# Tuning an antibody Fv against a YcgL domain

The target is the YcgL domain-containing protein EH207_09265 from Pseudomonadota: MFCAIYRSSKRDQTYLYVEKKDDFSRVPEALIKRFGTPHFAMLLPLDGSKKLANADIEKVKQALREEGFYLQVPPPPETLLKTLW

The starting antibody Fv is: VH: QVQLVQSGAEVKKPGASVKVSCKASGYTSDSSIMNWMRQAPGQGLEWMGWIREWIGYPKYADKFQGRVTFTLDTSISTAYMELSRLRSDDTAVYYCARSNQYDDAFYYWGQGTLVTVSS VL: DVVMTQSPLSLPVTLGQPASISCRSSQSVVTSNGNIYLHWYLQKPGQSPQLLIYKASNRASGVPDRFSGSGSGTDFTLKISRVEAEDVGVYYCMQYYRYPPTFGQGTKLEIK

Backbone model:
């Protein structure tokens, strides 16, 4: 089983994962507007054979099943996480 | 510093709707998610769903699908939860809580909004 | 849905003594990469919940070091090395590995 990954034309380090290449039918229109033109980057196997640098494969699979897409954005700054309490 | 300030307590009749606001101050990011929970008197916590703050994309718990709507007004940094067709068992304290997509922990919580549904 | 079961539900503790709260999930909340989506909250009397421990063992900022979390798979533990009066309240575990996120029933900690 594979998913297709696209790079954002408008935002750095921002990626959109969909179940099927070129099928954005389950992606919200508002997301596409902010994401810009999707630039195909790769097909990713969902069998766990490849490690993702900034994404959890199990969360990606869950989002694809439940929402039809997974949006990867830059992580929050470390200092923000340390000031929660 | 992040703060979430919710609207005041409400008393409603069965069949009405309620709209609770949650105003955020401080830091936000593209990974920010606003969650909504409720807690009936003397009971535990129940997740109602979330909305992605960047794009206004909501996800609802199955139990509330069709009765709840989450919206955002980004111009005033405010999230809204509207629950329709209220029943007496919707009486609860409603909370907003902010998370991010990487930890899924609820890092900041609003003070809660008591909604009482009585005839 | 993943069922989260806490024990005990009521925990009277003498000031200065240790306390331990168990949380079990009906399914694993640990990914194949070892990420643990199990969090602990404290709801003090009359307050909203607040995050204590995230990802099983990480203290949230400002949480005293007398609080610690451990566990993996389906079995998790929150420990307080020396209970203080300010620790009174209801403790909840929560999983957010699978939809929907679910909470334990709560453990009410009281000073006896």

Binder residues are marked HC (heavy chain) or LC (light chain), and unmarked residues belong to the target. Numbering runs sequentially along each chain rather than following an antibody scheme.

The light-chain loops meet Asp56, Glu58 and Lys59. HC CDR2 covers a surface including Pro28, Arg34, Glu67 and Phe69, while HC CDR3 follows the strand around Leu71 and reaches the target's C-terminal segment. All structures and binding changes here come from a computational model, not from measurement.

## 1. LC Tyr37Trp

LC Tyr37, in CDR1, hydrogen-bonds to Asp56 and rests against Lys59. Tryptophan is predicted to improve binding and is carried forward.

The indole gives up the hydrogen bond but lies against both residues, while LC Thr31 gains a bond to Asp56 and the LC Ser32 backbone one to Glu58. The broader ring may seat the whole loop better.

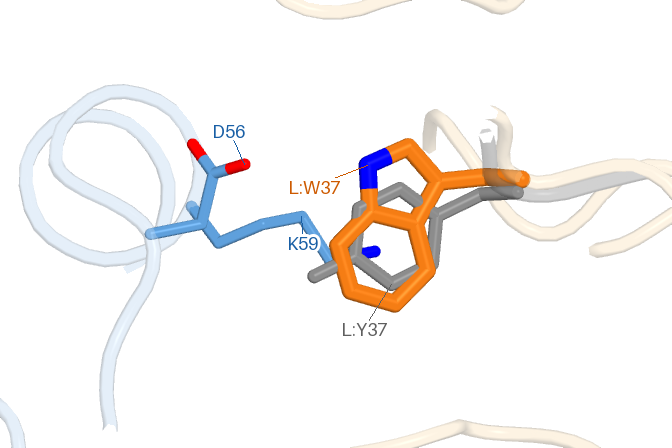
LC Tyr37Trp beside Asp56 and Lys59, with the old side chain gray, the new one orange and target residues blue. In every panel, a dashed line is a polar contact in that particular model; some don't hold up in repeat predictions, and the text doesn't count them.

## 2. LC Trp37Tyr + LC Tyr97Arg

LC Trp37 covers Asp56 and Lys59, and LC Tyr97, in CDR3, bonds to Gln62 through its backbone. The candidate scores about level with the best design so far, and neither edit is kept.

The restored tyrosine regains its bond to Asp56, and arginine forms a salt bridge with Glu58. That bridge might offset losing the indole, but the arginine is not tested alone.

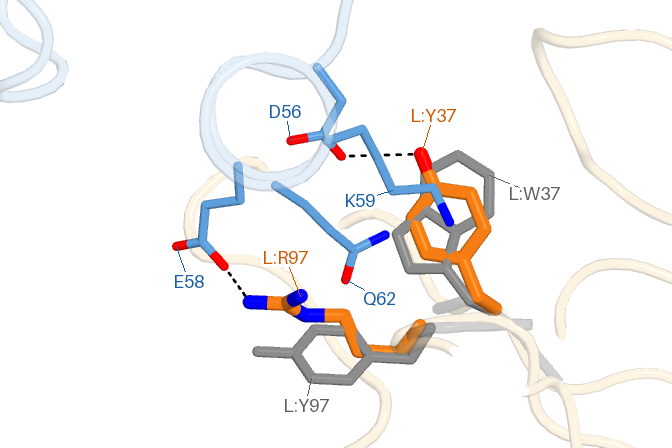
LC Trp37Tyr + LC Tyr97Arg with Asp56, Glu58, Lys59 and Gln62.

## 3. LC Tyr97Thr

This edit shrinks LC Tyr97, whose contact with Gln62 uses the main chain. Predicted binding is essentially unchanged, so tyrosine stays.

Threonine only grazes Lys59 and Gln62, while neighboring LC Arg98 pairs with Glu58. The ring here appears dispensable.

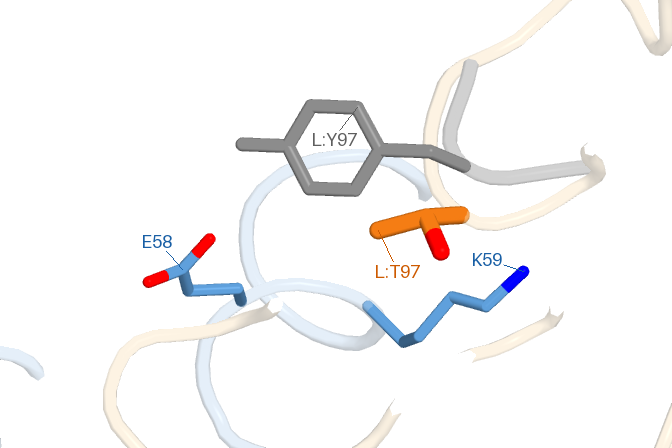
LC Tyr97Thr near Glu58 and Lys59.

## 4. HC Asp104Glu + LC Asn33Asp

HC Asp104, in CDR3, forms a salt bridge with Lys59; LC Asn33, in CDR1, just brushes Asp56 and Ile57. Together the edits come out ahead in the prediction, and both are kept.

Glutamate preserves the bridge. LC Asp33 settles against Asp56 and Ile57 and hydrogen-bonds to the Ile57 backbone, despite the like charge on Asp56. The gain could reflect this closer fit, glutamate's longer reach, or both.

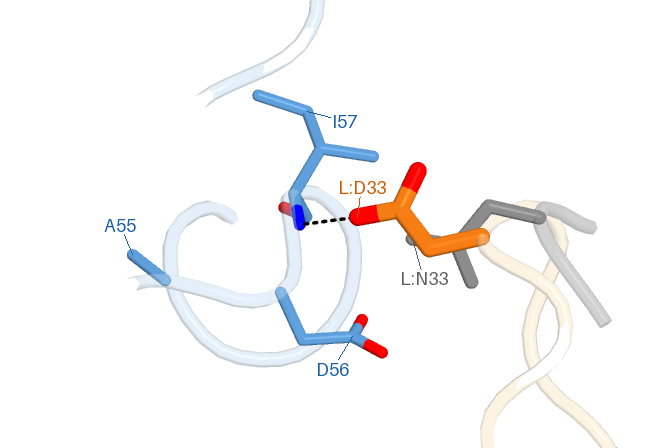
LC Asn33Asp with Ala55, Asp56 and Ile57.

## 5. HC Arg52Lys + HC Lys59Gly

In CDR2, HC Arg52 has no stable target contact, while HC Lys59 pairs with Glu66. The combination is computed to be unfavorable and is dropped.

HC Lys52 finds a salt bridge with Glu67, but glycine leaves Glu66 without its partner. The lost bridge or a looser backbone may outweigh the gain, though the two edits cannot be separated.

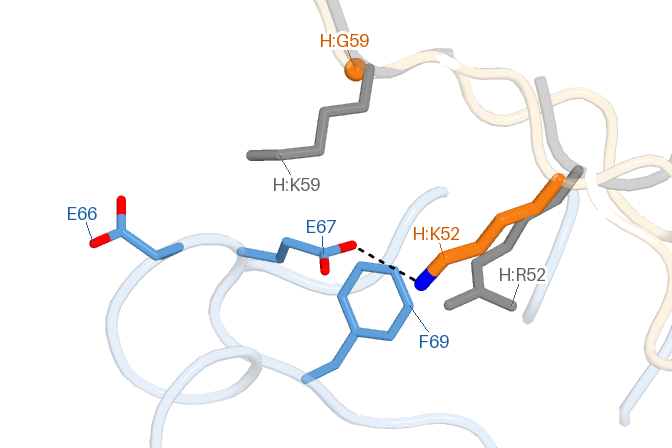
HC Arg52Lys + HC Lys59Gly near Glu66, Glu67 and Phe69.

## 6. LC Asn35Arg

LC Asn35, in CDR1, is another hydrogen-bond partner of Asp56. With arginine, the candidate scores below the best design so far.

Although its charge complements Asp56, arginine merely skims Leu52, Ala55 and Asp56, and the LC Ser32 backbone loses its bond to Glu58. A short amide probably suits this spacing better.

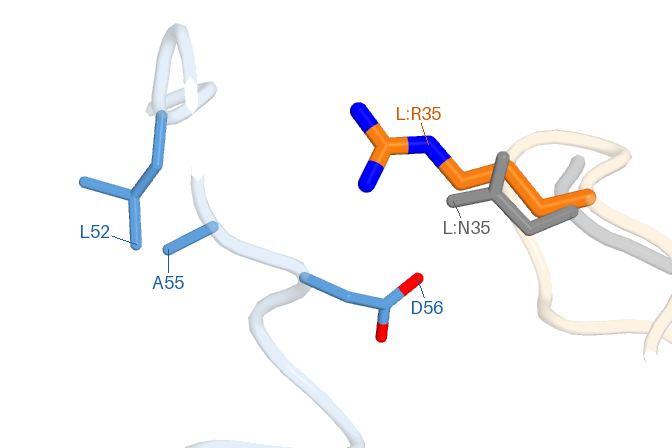
LC Asn35Arg beside Leu52, Ala55 and Asp56.

## 7. HC Tyr57Lys

The ring of HC Tyr57, in CDR2, lies against Pro28, Glu67 and Phe69. Lysine is predicted to impair binding and is not kept.

It still touches Pro28 and Phe69, and both it and HC Arg52 form salt bridges with Glu67. A flexible chain apparently cannot replace a flat ring here, even with added charge pairing.

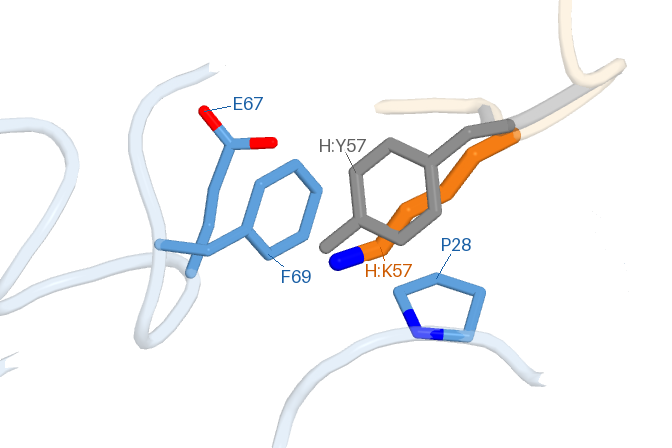
HC Tyr57Lys with Pro28, Glu67 and Phe69.

## 8. LC Asn35Ser + LC Tyr96Arg

LC Asn35 bonds to Asp56, and the backbone of LC Tyr96, in CDR3, bonds to Lys59. This pair comes out far behind in the prediction.

Serine scarcely reaches Asp56, and LC Ser32 and LC Asp33 lose bonds to Glu58 and Ile57, respectively. Arginine keeps the backbone bond but brings positive charge near Lys59. Either loosening of CDR1 or repulsion could contribute.

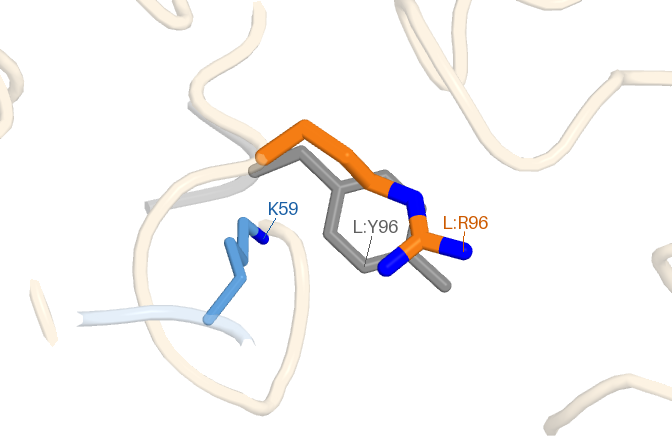
LC Tyr96Arg beside Lys59.

## 9. HC Trp54Leu

HC Trp54, in CDR2, contacts Arg11, Arg34, Leu71 and Val73, and its backbone bonds to Arg34. Leucine scores above it, giving a new best design so far.

Only the packing and backbone bond with Arg34 remain, so the contacts do not explain the gain. Perhaps the bulky ring fits only with some strain.

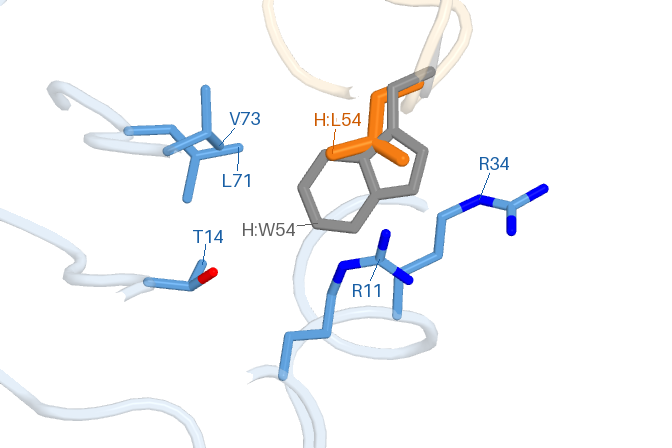
HC Trp54Leu among Arg11, Thr14, Arg34, Leu71 and Val73.

## 10. HC Tyr107Asp

HC Tyr107, in CDR3, leans on Leu81. The switch to aspartate is computed to be unfavorable, so tyrosine remains.

Aspartate makes no lasting contact, and adjacent HC Tyr108 loses its packing against Leu80. A small charged group is probably a poor partner for these leucines.

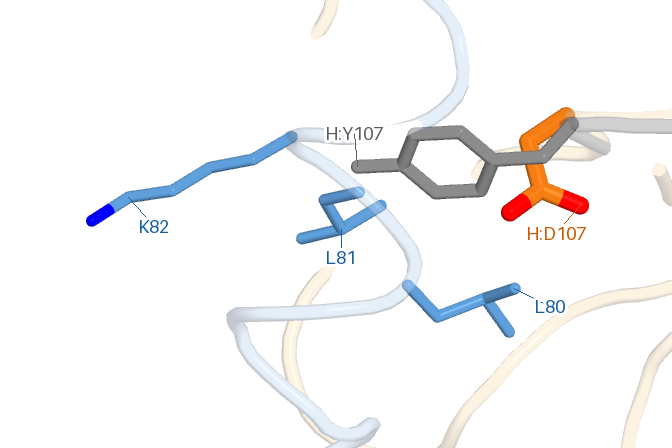
HC Tyr107Asp near Leu80, Leu81 and Lys82.

## 11. HC Tyr57Arg

Arginine now replaces HC Tyr57 over Pro28, Glu67 and Phe69. The prediction puts this candidate behind the best design so far.

Arginine touches Phe69 and bridges to Glu67, but the Pro28 contact goes, as does the bridge HC Lys59 now makes to Glu67. It seems to trade one ion pair for another while sacrificing ring packing.

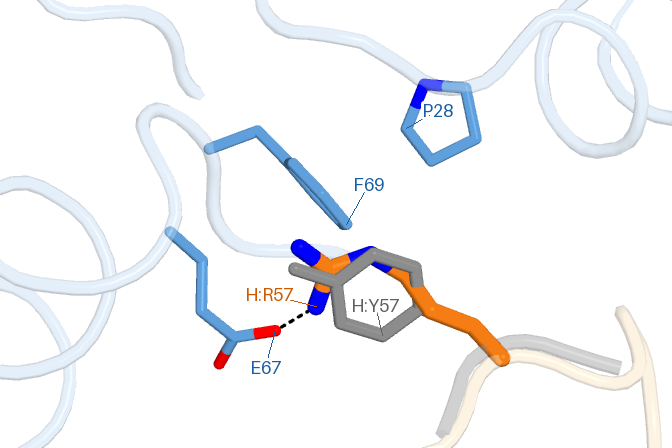
HC Tyr57Arg against Pro28, Glu67 and Phe69.

## 12. HC Tyr57Gly

This edit removes the side chain that spans Pro28, Glu67 and Phe69. The candidate scores far below the best design so far.

Glycine has no stable contact, and the HC Leu54 backbone loses its bond to Arg34. HC Arg52 engages Glu67 and Phe69 without rescuing the result. Tyrosine likely both fills this surface and steadies the loop.

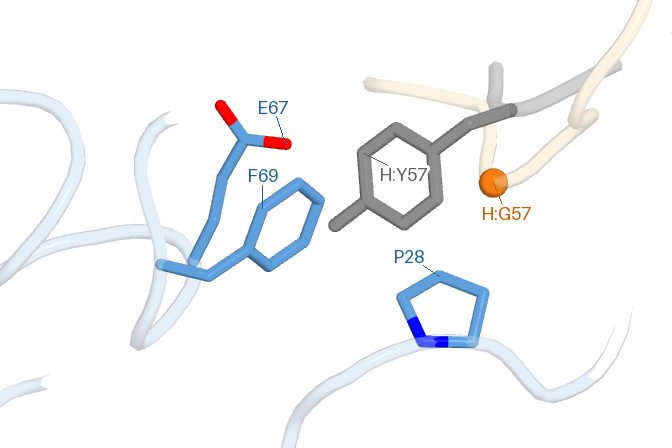
HC Tyr57Gly beside Pro28, Glu67 and Phe69.

## 13. HC Leu54Phe

HC Leu54 holds Arg34 through packing and a backbone bond. Phenylalanine is predicted to impair binding, and leucine stays.

The ring keeps those interactions and adds Arg11 and Leu71. Both aromatics tried here touch more of the target yet trail leucine, which suggests that a smaller aliphatic shape fits more comfortably.

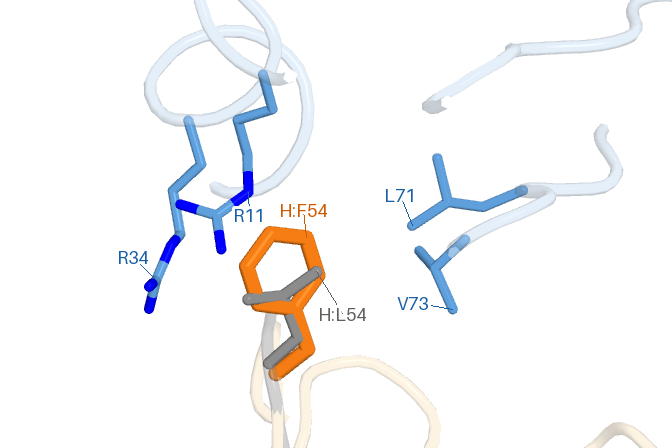
HC Leu54Phe with Arg11, Arg34, Leu71 and Val73.

## 14. HC Thr28Arg

HC Thr28, in CDR1, makes only glancing contact with Leu80. Arginine is computed to be about neutral and is not adopted.

It finds no steady partner, as might be expected at a rim position open to solvent.

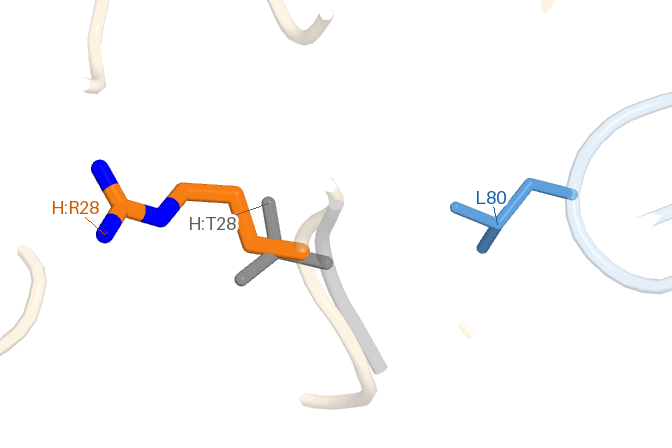
HC Thr28Arg near Leu80.

## 15. LC Thr31His

LC Thr31, in CDR1, hydrogen-bonds to Asp56 and nestles against Asp56 and Glu58. Histidine comes out far behind in the prediction.

It touches both acids but loses the bond, and LC Ser32 loses its bonds and packing with Glu58. The larger ring probably disrupts a closely fitted polar network.

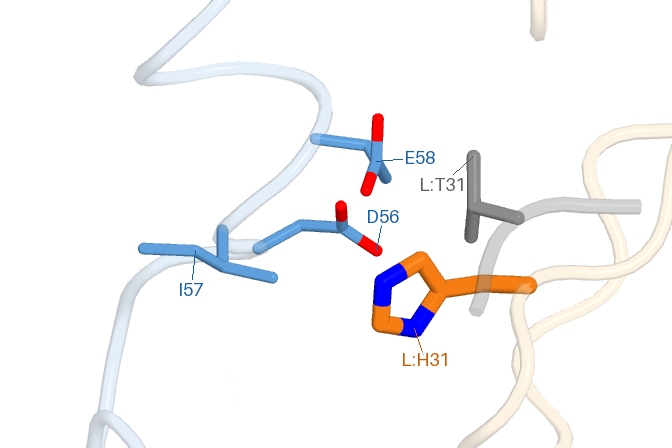
LC Thr31His with Asp56, Ile57 and Glu58.

## The final design and what the target wants

The overall best design carries LC Tyr37Trp + HC Asp104Glu + LC Asn33Asp + HC Trp54Leu and is predicted to bind far better than the start.

Its sequence is: VH: QVQLVQSGAEVKKPGASVKVSCKASGYTSDSSIMNWMRQAPGQGLEWMGWIRELIGYPKYADKFQGRVTFTLDTSISTAYMELSRLRSDDTAVYYCARSNQYDEAFYYWGQGTLVTVSS VL: DVVMTQSPLSLPVTLGQPASISCRSSQSVVTSDGNIWLHWYLQKPGQSPQLLIYKASNRASGVPDRFSGSGSGTDFTLKISRVEAEDVGVYYCMQYYRYPPTFGQGTKLEIK

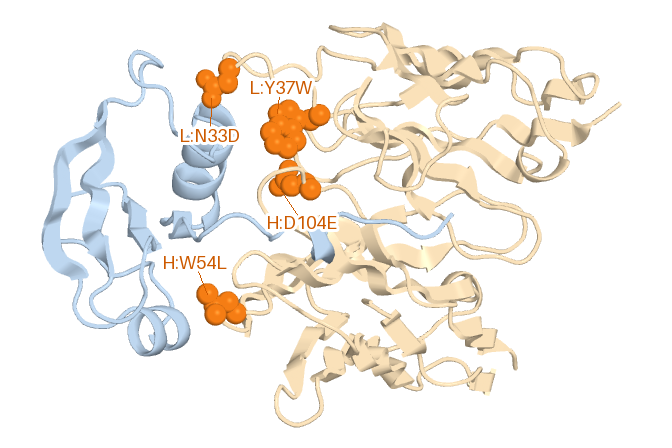
The final complex, with the target pale blue, the binder pale orange and side chains that differ from the start as orange spheres.

Around Asp56 and Glu58, the predictions favor compact hydrogen-bonding residues, LC Thr31, LC Ser32 and LC Asn35, alongside the broad ring of LC Trp37. HC Glu104, facing Lys59, and LC Asp33 are supported only as a pair.

On the heavy chain, they favor an aromatic ring at HC 57 over Pro28 and Phe69, leucine at HC 54 beside Arg34, and tyrosine at HC 107 against Leu81. Keeping HC Lys59 opposite Glu66 also looks prudent, while HC 28 and LC 97 tolerate the edits tried.

The predictions argue against bulky residues at LC 31 and LC 35, aromatics at HC 54, and replacing the ring at HC 57 or HC 107 with a charge, even where that creates a salt bridge.